# Minibinder design against MntR

The target is the transcriptional regulator MntR from Halomonadaceae.

Target sequence: MTTLSRSAIFDNKREAQKNELQEDYVEMIAHLIQERGEARISDLAELFGVSSAAVNGAITRLKKDGLAHSAPYRSVFLTEEGEELAKKCTSRHELVVNFLLCLGVSRDNAEKDAEGLEHYLSNESLSCLRKFVDKKDKLNITKIK

Starting binder: QLSPADRRLIRRAYRNARRLYKRYRRGEISREELTELLRRMFRFVVRLLGGEADPEDEREFLEYVERLAREQ

Computed backbone of the complex, before any changes:
Amino acid sequence: MTTLSRSAIFDNKREAQKNELQEDYVEMIAHLIQERGEARISDLAELFGVSSAAVNGAITRLKKDGLAHSAPYRSVFLTEEGEELAKKCTSRHELVVNFLLCLGVSRDNAEKDAEGLEHYLSNESLSCLRKFVDKKDKLNITKIK
Amino acid sequence: QLSPADRRLIRRAYRNARRLYKRYRRGEISREELTELLRRMFRFVVRLLGGEADPEDEREFLEYVERLAREQ
Repeated sequence: MTTLSRSAIFDNKREAQKNELQEDYVEMIAHLIQERGEARISDLAELFGVSSAAVNGAITRLKKDGLAHSAPYRSVFLTEEGEELAKKCTSRHELVVNFLLCLGVSRDNAEKDAEGLEHYLSNESLSCLRKFVDKKDKLNITKIK
Repeated sequence: QLSPADRRLIRRAYRNARRLYKRYRRGEISREELTELLRRMFRFVVRLLGGEADPEDEREFLEYVERLAREQ
């Protein structure tokens, strides 16, 4: 038998999709708090194009994972862990975009492709991408001399 | 001029609209529900970007979504 079974492959795909949704919510909550001072359930429902019930379900999961807390007036705030995750997601997105830019991909496509890739990259891959991007920056600085 | 955060917001709005379109294609929501949800999404995103939803731009967005709903 291979190291991966059919069941394990499907579980990995489902886990990645769960992580993507959870991270999308955390980032959007952080964005709304930054731009408007609060993240309301109705605002998230409008952004995601889903019912308030679906948003409440997603928030319940975030609360269970220690990433969010309910707030007055049907709003949500992030825990310290949730804020850290939001920053990690933004930093990861920027890293993947910068990597693709280094390869010569246009900014529009780099941002589009990063949205599709970033949630599926292992920590090992991200570490290698970081080293690659940092090395290119050092080489560019040397060439400016 | 769009910040990186604004560009990410817009891209996610398109992804969410595409997810709504798939739900409509599967019969999970009606065309009327799709249109209303897309209208609300569009207006909210425009406000987040610091703009105001122009009825003409909203109409164009809804027409775009309707065109997608008729294409294979």

All structures and effects on binding described here are computed predictions, not laboratory measurements.

## Round 1: Arg12 to Trp and Asn16 to Tyr

In the binder's first helix, Arg12 forms salt bridges with the target's Asp24, Glu27 and Glu115. Asn16 hydrogen-bonds to the backbone of target Leu47 and rests against Phe48. With both replaced, predicted affinity falls sharply. The variant has no reliable placement on the target. The aromatic rings may be too bulky, though neither edit can be blamed individually.

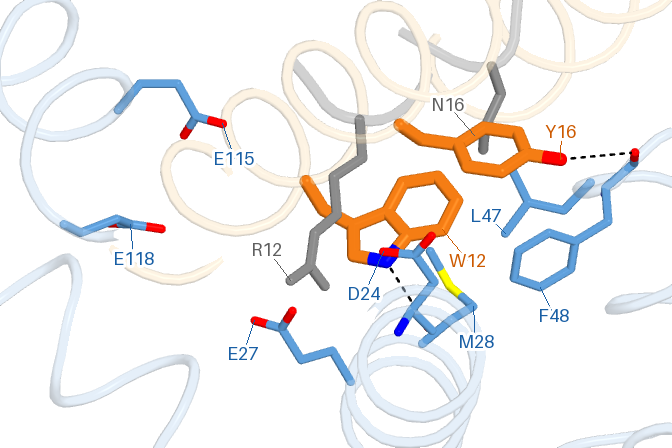
Arg12 to Trp and Asn16 to Tyr near target Asp24, Glu27, Leu47 and Phe48, with old side chains gray, new ones orange and target residues blue. Here and below, any dashes link polar atoms that lie close in one sampled model; the text follows the consensus of the predictions, so the two can differ.

## Round 2: Leu48 to Ile

Leu48, in the binder's second helix, lies against the target's Leu32, Arg36 and Leu47. Predicted affinity is essentially unchanged, and Leu stays. Ile reaches only Arg36, but binder Leu9 picks up target Leu47, which may compensate.

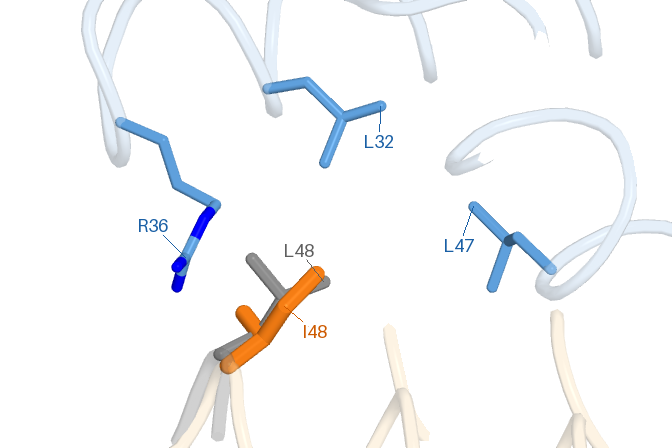
Leu48 to Ile beside target Leu32, Arg36 and Leu47.

## Round 3: Asn16 to Ile

This edit changes only Asn16, the binder's hydrogen-bond partner for the target's Leu47 backbone. The variant is expected to be a weaker binder. Its position is uncertain, plausibly because Ile lacks the amide that anchors the helix here.

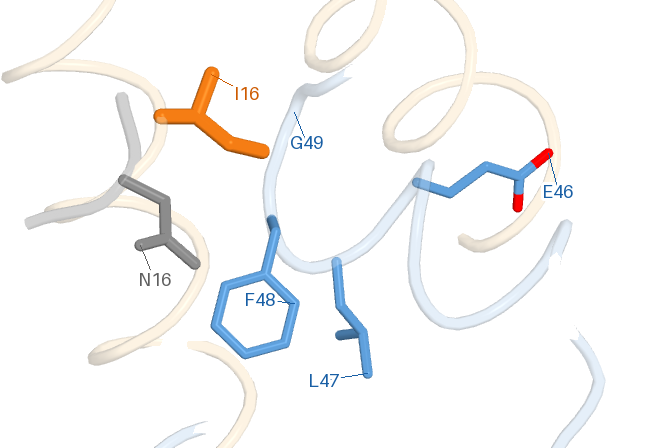
Asn16 to Ile, overlaid on the earlier design's pose, near target Leu47 and Phe48.

## Round 4: Arg12 to Met

Binder Arg12 pairs with the target's Asp24, Glu27 and Glu115. Predicted affinity rises, making this the best design so far. Met still touches Asp24 and Glu27 and adds target Met28, while binder Arg11 takes up a salt bridge to Glu27. A flexible, nonpolar side chain probably suits Met28 while neighboring arginines serve the acids.

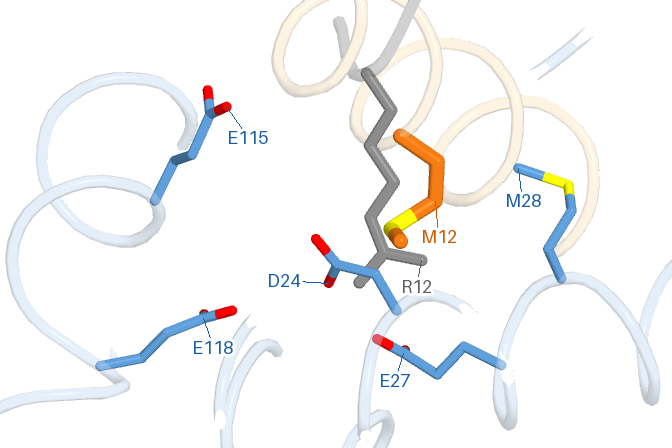
Arg12 to Met near target Asp24, Glu27 and Met28.

## Round 5: Arg11 to Gln

Arg11, in the binder's first helix, now bridges to target Glu27 and Glu118 and touches His93. The edit leaves predicted affinity about level and is not kept. Gln lies against target Glu111, and binder Arg8 takes over Glu27 and His93, perhaps covering the loss.

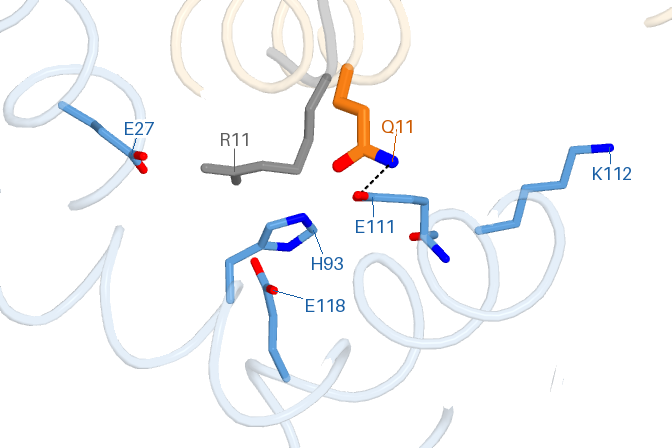
Arg11 to Gln among target Glu27, His93, Glu111 and Glu118.

## Round 6: Met41 to Phe

From the binder's second helix, Met41 touches the target's Leu47. This variant is expected to be a much weaker binder. No dependable binding arrangement emerges, suggesting that a rigid ring does not fit where Met can bend.

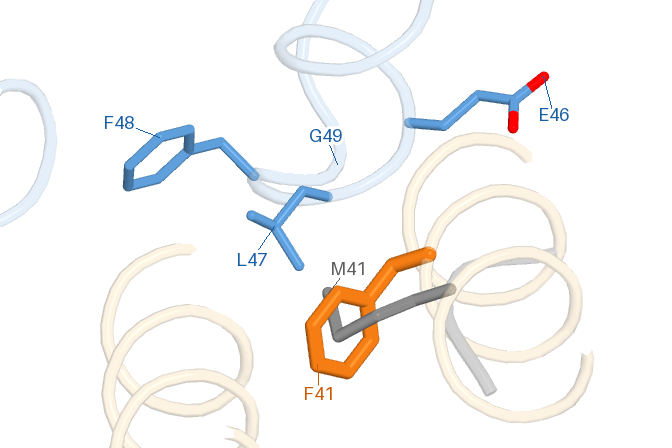
Met41 to Phe near target Leu47 and Phe48.

## Round 7: Arg18 to Tyr

Arg18, in the binder's first helix, has no consistent target partner at this stage. Predicted affinity falls. Tyr finds no partner either, and binder Arg19 loses its salt bridge to target Glu20. Removing positive charge near an acidic surface may be the cost, but the contacts do not settle it.

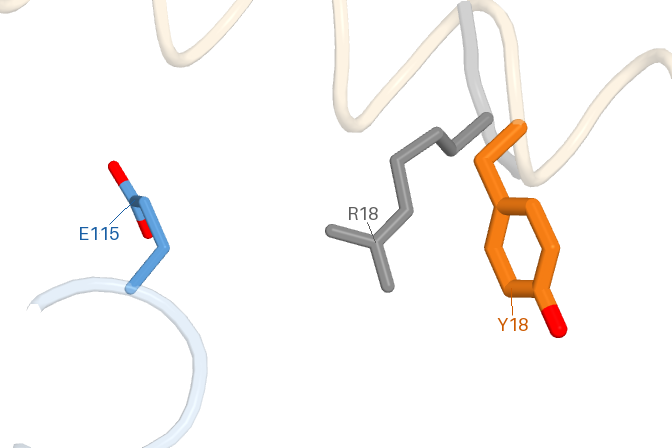
Arg18 to Tyr near target Glu115.

## Round 8: Leu20 to Trp

Leu20, also in the binder's first helix, sits against Gly49 in a target loop. A steep fall in predicted affinity follows. The variant cannot be placed with confidence. Glycine allows a close approach to the backbone, which the large indole ring probably obstructs.

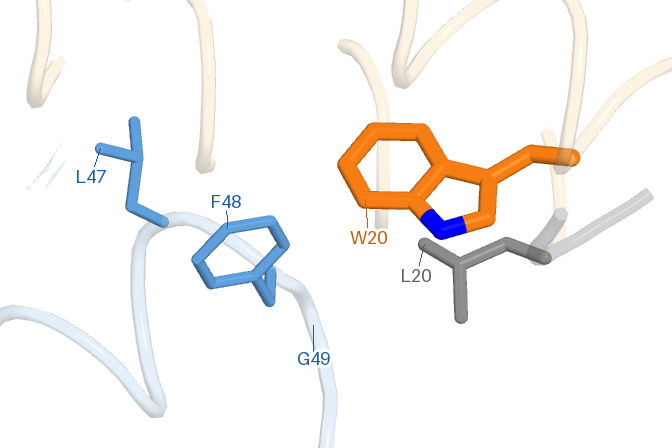
Leu20 to Trp near target Leu47, Phe48 and Gly49.

## Round 9: Phe44 to Ile

Phe44, in the binder's second helix, contacts the target's Arg36, Asp43 and Leu47. The variant is expected to be a stronger binder and becomes the best design so far. Ile keeps Asp43 and Leu47 and trades Arg36 for Glu46. The smaller side chain may let the helices settle together more comfortably.

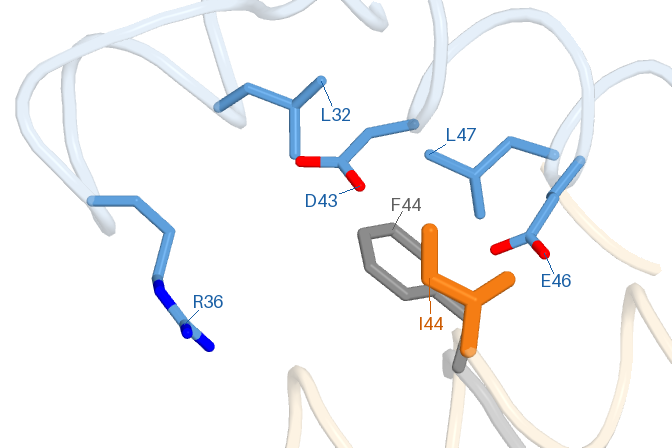
Phe44 to Ile near target Arg36, Asp43, Glu46 and Leu47.

## Round 10: Asp6 to Ala and Tyr14 to Lys

Neither of these residues in the binder's first helix holds a lasting target contact. Predicted affinity rises, and both edits are carried forward. Ala and Lys also stay clear of the target, so contacts do not explain the gain. The pair makes the binder more positive, which may suit the acidic site, but their contributions cannot be separated.

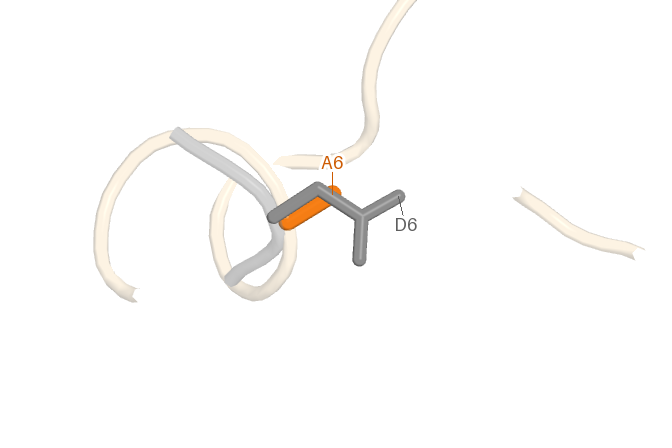
Asp6 to Ala, with no target residue close enough to draw.

## Round 11: Asp57 to Gly

Asp57 lies in the binder's third helix, without a regular target partner. Predicted affinity hardly moves, and Asp is retained. Gly has no partner either, consistent with a position outside the interface.

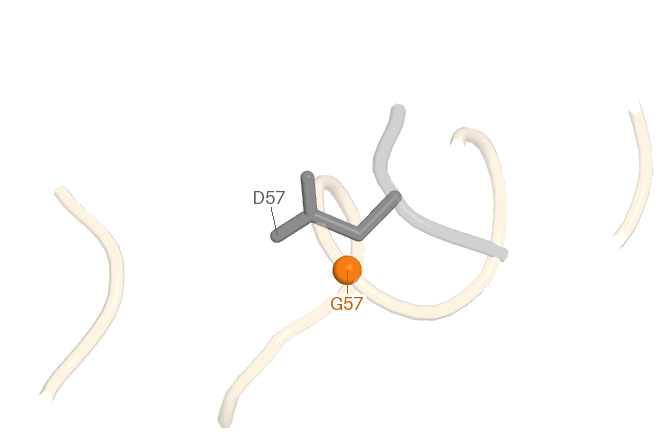
Asp57 to Gly, with no target residue in drawing range.

## Round 12: Arg11 to Ala and Arg23 to Lys

In the best design so far, Arg11 bridges to target Glu27 and Glu115 and touches His93. Arg23, in the same helix, hydrogen-bonds to the target's Gly49 backbone. Together the edits lower predicted affinity. Ala only grazes Glu115 and Lys only brushes target Val50, although binder Arg8 steps in at Glu27 and His93. Either loss could be responsible.

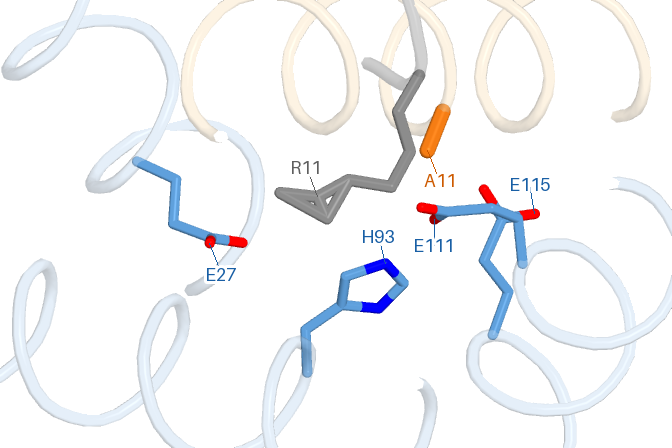
Arg11 to Ala near target Glu27, His93 and Glu115.

## Round 13: Arg11 to Gln and Arg40 to Lys

Binder Arg11 engages the target's Glu27, His93 and Glu115, while Arg40, in the second helix, skims target Glu46. The result is expected to be a weaker binder. Gln shifts to target Glu111, Lys stays marginal at Glu46, and binder Arg8 again fills in. Gln was tolerated in round 5, so its cost may depend on the newer background or on the pairing.

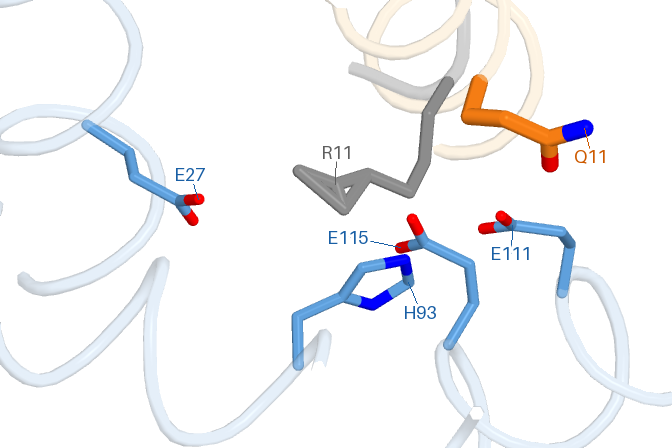
Arg11 to Gln near target Glu27, His93, Glu111 and Glu115.

## Round 14: Arg40 to Lys and Val65 to Arg

Binder Arg40 makes slight contact with target Glu46, and Val65, in the third helix, makes none that persists. Predicted affinity falls. Lys sits more firmly against Glu46, while Arg65 finds no partner. The binder's N-terminal end gains contacts with target His31 and Glu35, but Arg11 loses Glu27 and His93, and Met12 loses His31. This suggests an unfavorable shift of the first helix.

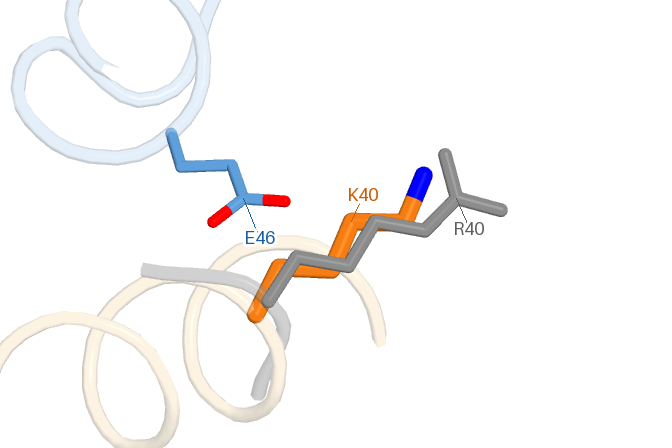
Arg40 to Lys beside target Glu46.

## Round 15: Arg40 to Lys

Here the only edit is at binder Arg40, on the fringe of target Glu46. Predicted affinity holds steady, and Arg stays. Lys keeps the same charge and faint contact. The falls in rounds 13 and 14 therefore probably come from the accompanying edits, alone or combined with Lys40.

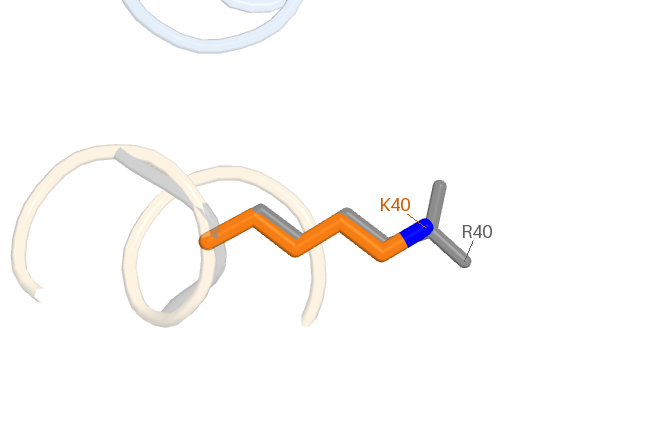
Arg40 to Lys, with no target residue near enough to show.

## Round 16: Arg15 to Leu

Arg15, in the binder's first helix, forms salt bridges with the target's Asp24, Glu27, Glu115 and Glu118. With Leu, the design is expected to be a weaker binder. Leu makes only glancing contact with Asp24 and Glu115, likely leaving this acidic cluster short of a countercharge.

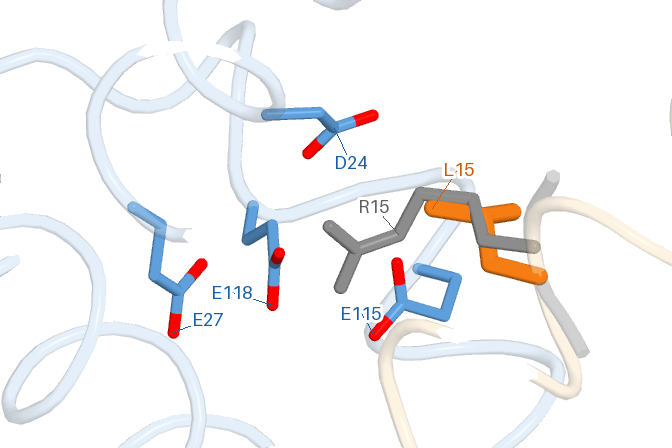
Arg15 to Leu among target Asp24, Glu27, Glu115 and Glu118.

## Round 17: Arg26 to Ala

Arg26, late in the binder's first helix, has no stable target contact. Predicted affinity is about the same, so the edit is not adopted. Ala also stays off the target, and a new salt bridge from binder Arg47 to target Asp43 brings no evident benefit.

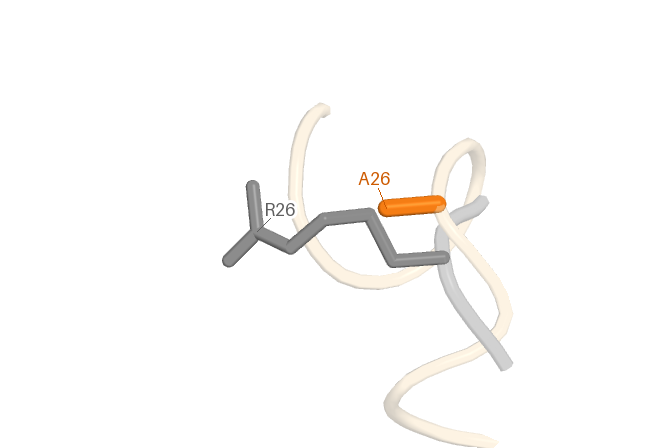
Arg26 to Ala, with no target residue close enough to appear.

## The final design

The best design overall comes from round 10 and carries Asp6 to Ala, Arg12 to Met, Tyr14 to Lys and Phe44 to Ile. It is expected to be a much stronger binder than the start, and its interface is predicted with confidence.

Final binder: QLSPAARRLIRMAKRNARRLYKRYRRGEISREELTELLRRMFRIVVRLLGGEADPEDEREFLEYVERLAREQ

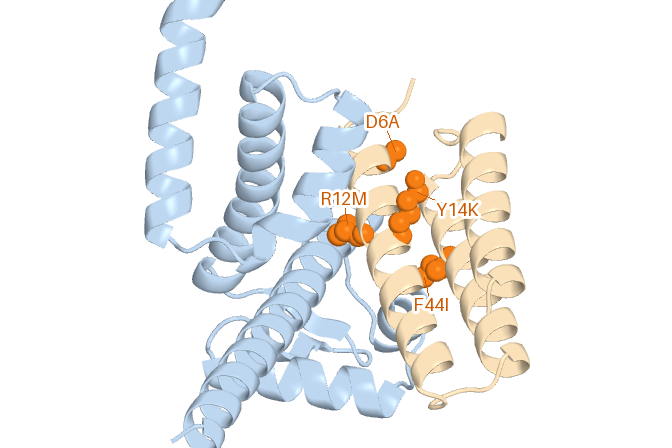
The whole final complex, with the target pale blue, the binder pale orange and side chains that differ from the start as orange spheres.

## What MntR wants from a binder

The predictions favor positive charge facing the target's Asp24, Glu27, Glu115 and Glu118. Binder Arg15 is central, supported by Arg11, Arg18 and Arg19. Charge is not needed throughout: position 12 does better with Met, which joins Leu9 against target Met28 and His31.

Around target Leu47 and Gly49, the predictions favor moderately sized nonpolar side chains: binder Leu20, Leu37, Met41, Ile44 and Leu48. Binder Asn16 and Arg23 add hydrogen bonds to the target backbone, with the evidence for keeping Asn16 the more direct.

The predictions argue against large aromatics at binder positions 20, 41 and 44, nonpolar replacements for Arg15 or Asn16, and Tyr in place of Arg18. Positions 26, 40 and 57 tolerate the single edits tried, but residues without target contacts can still change predicted affinity.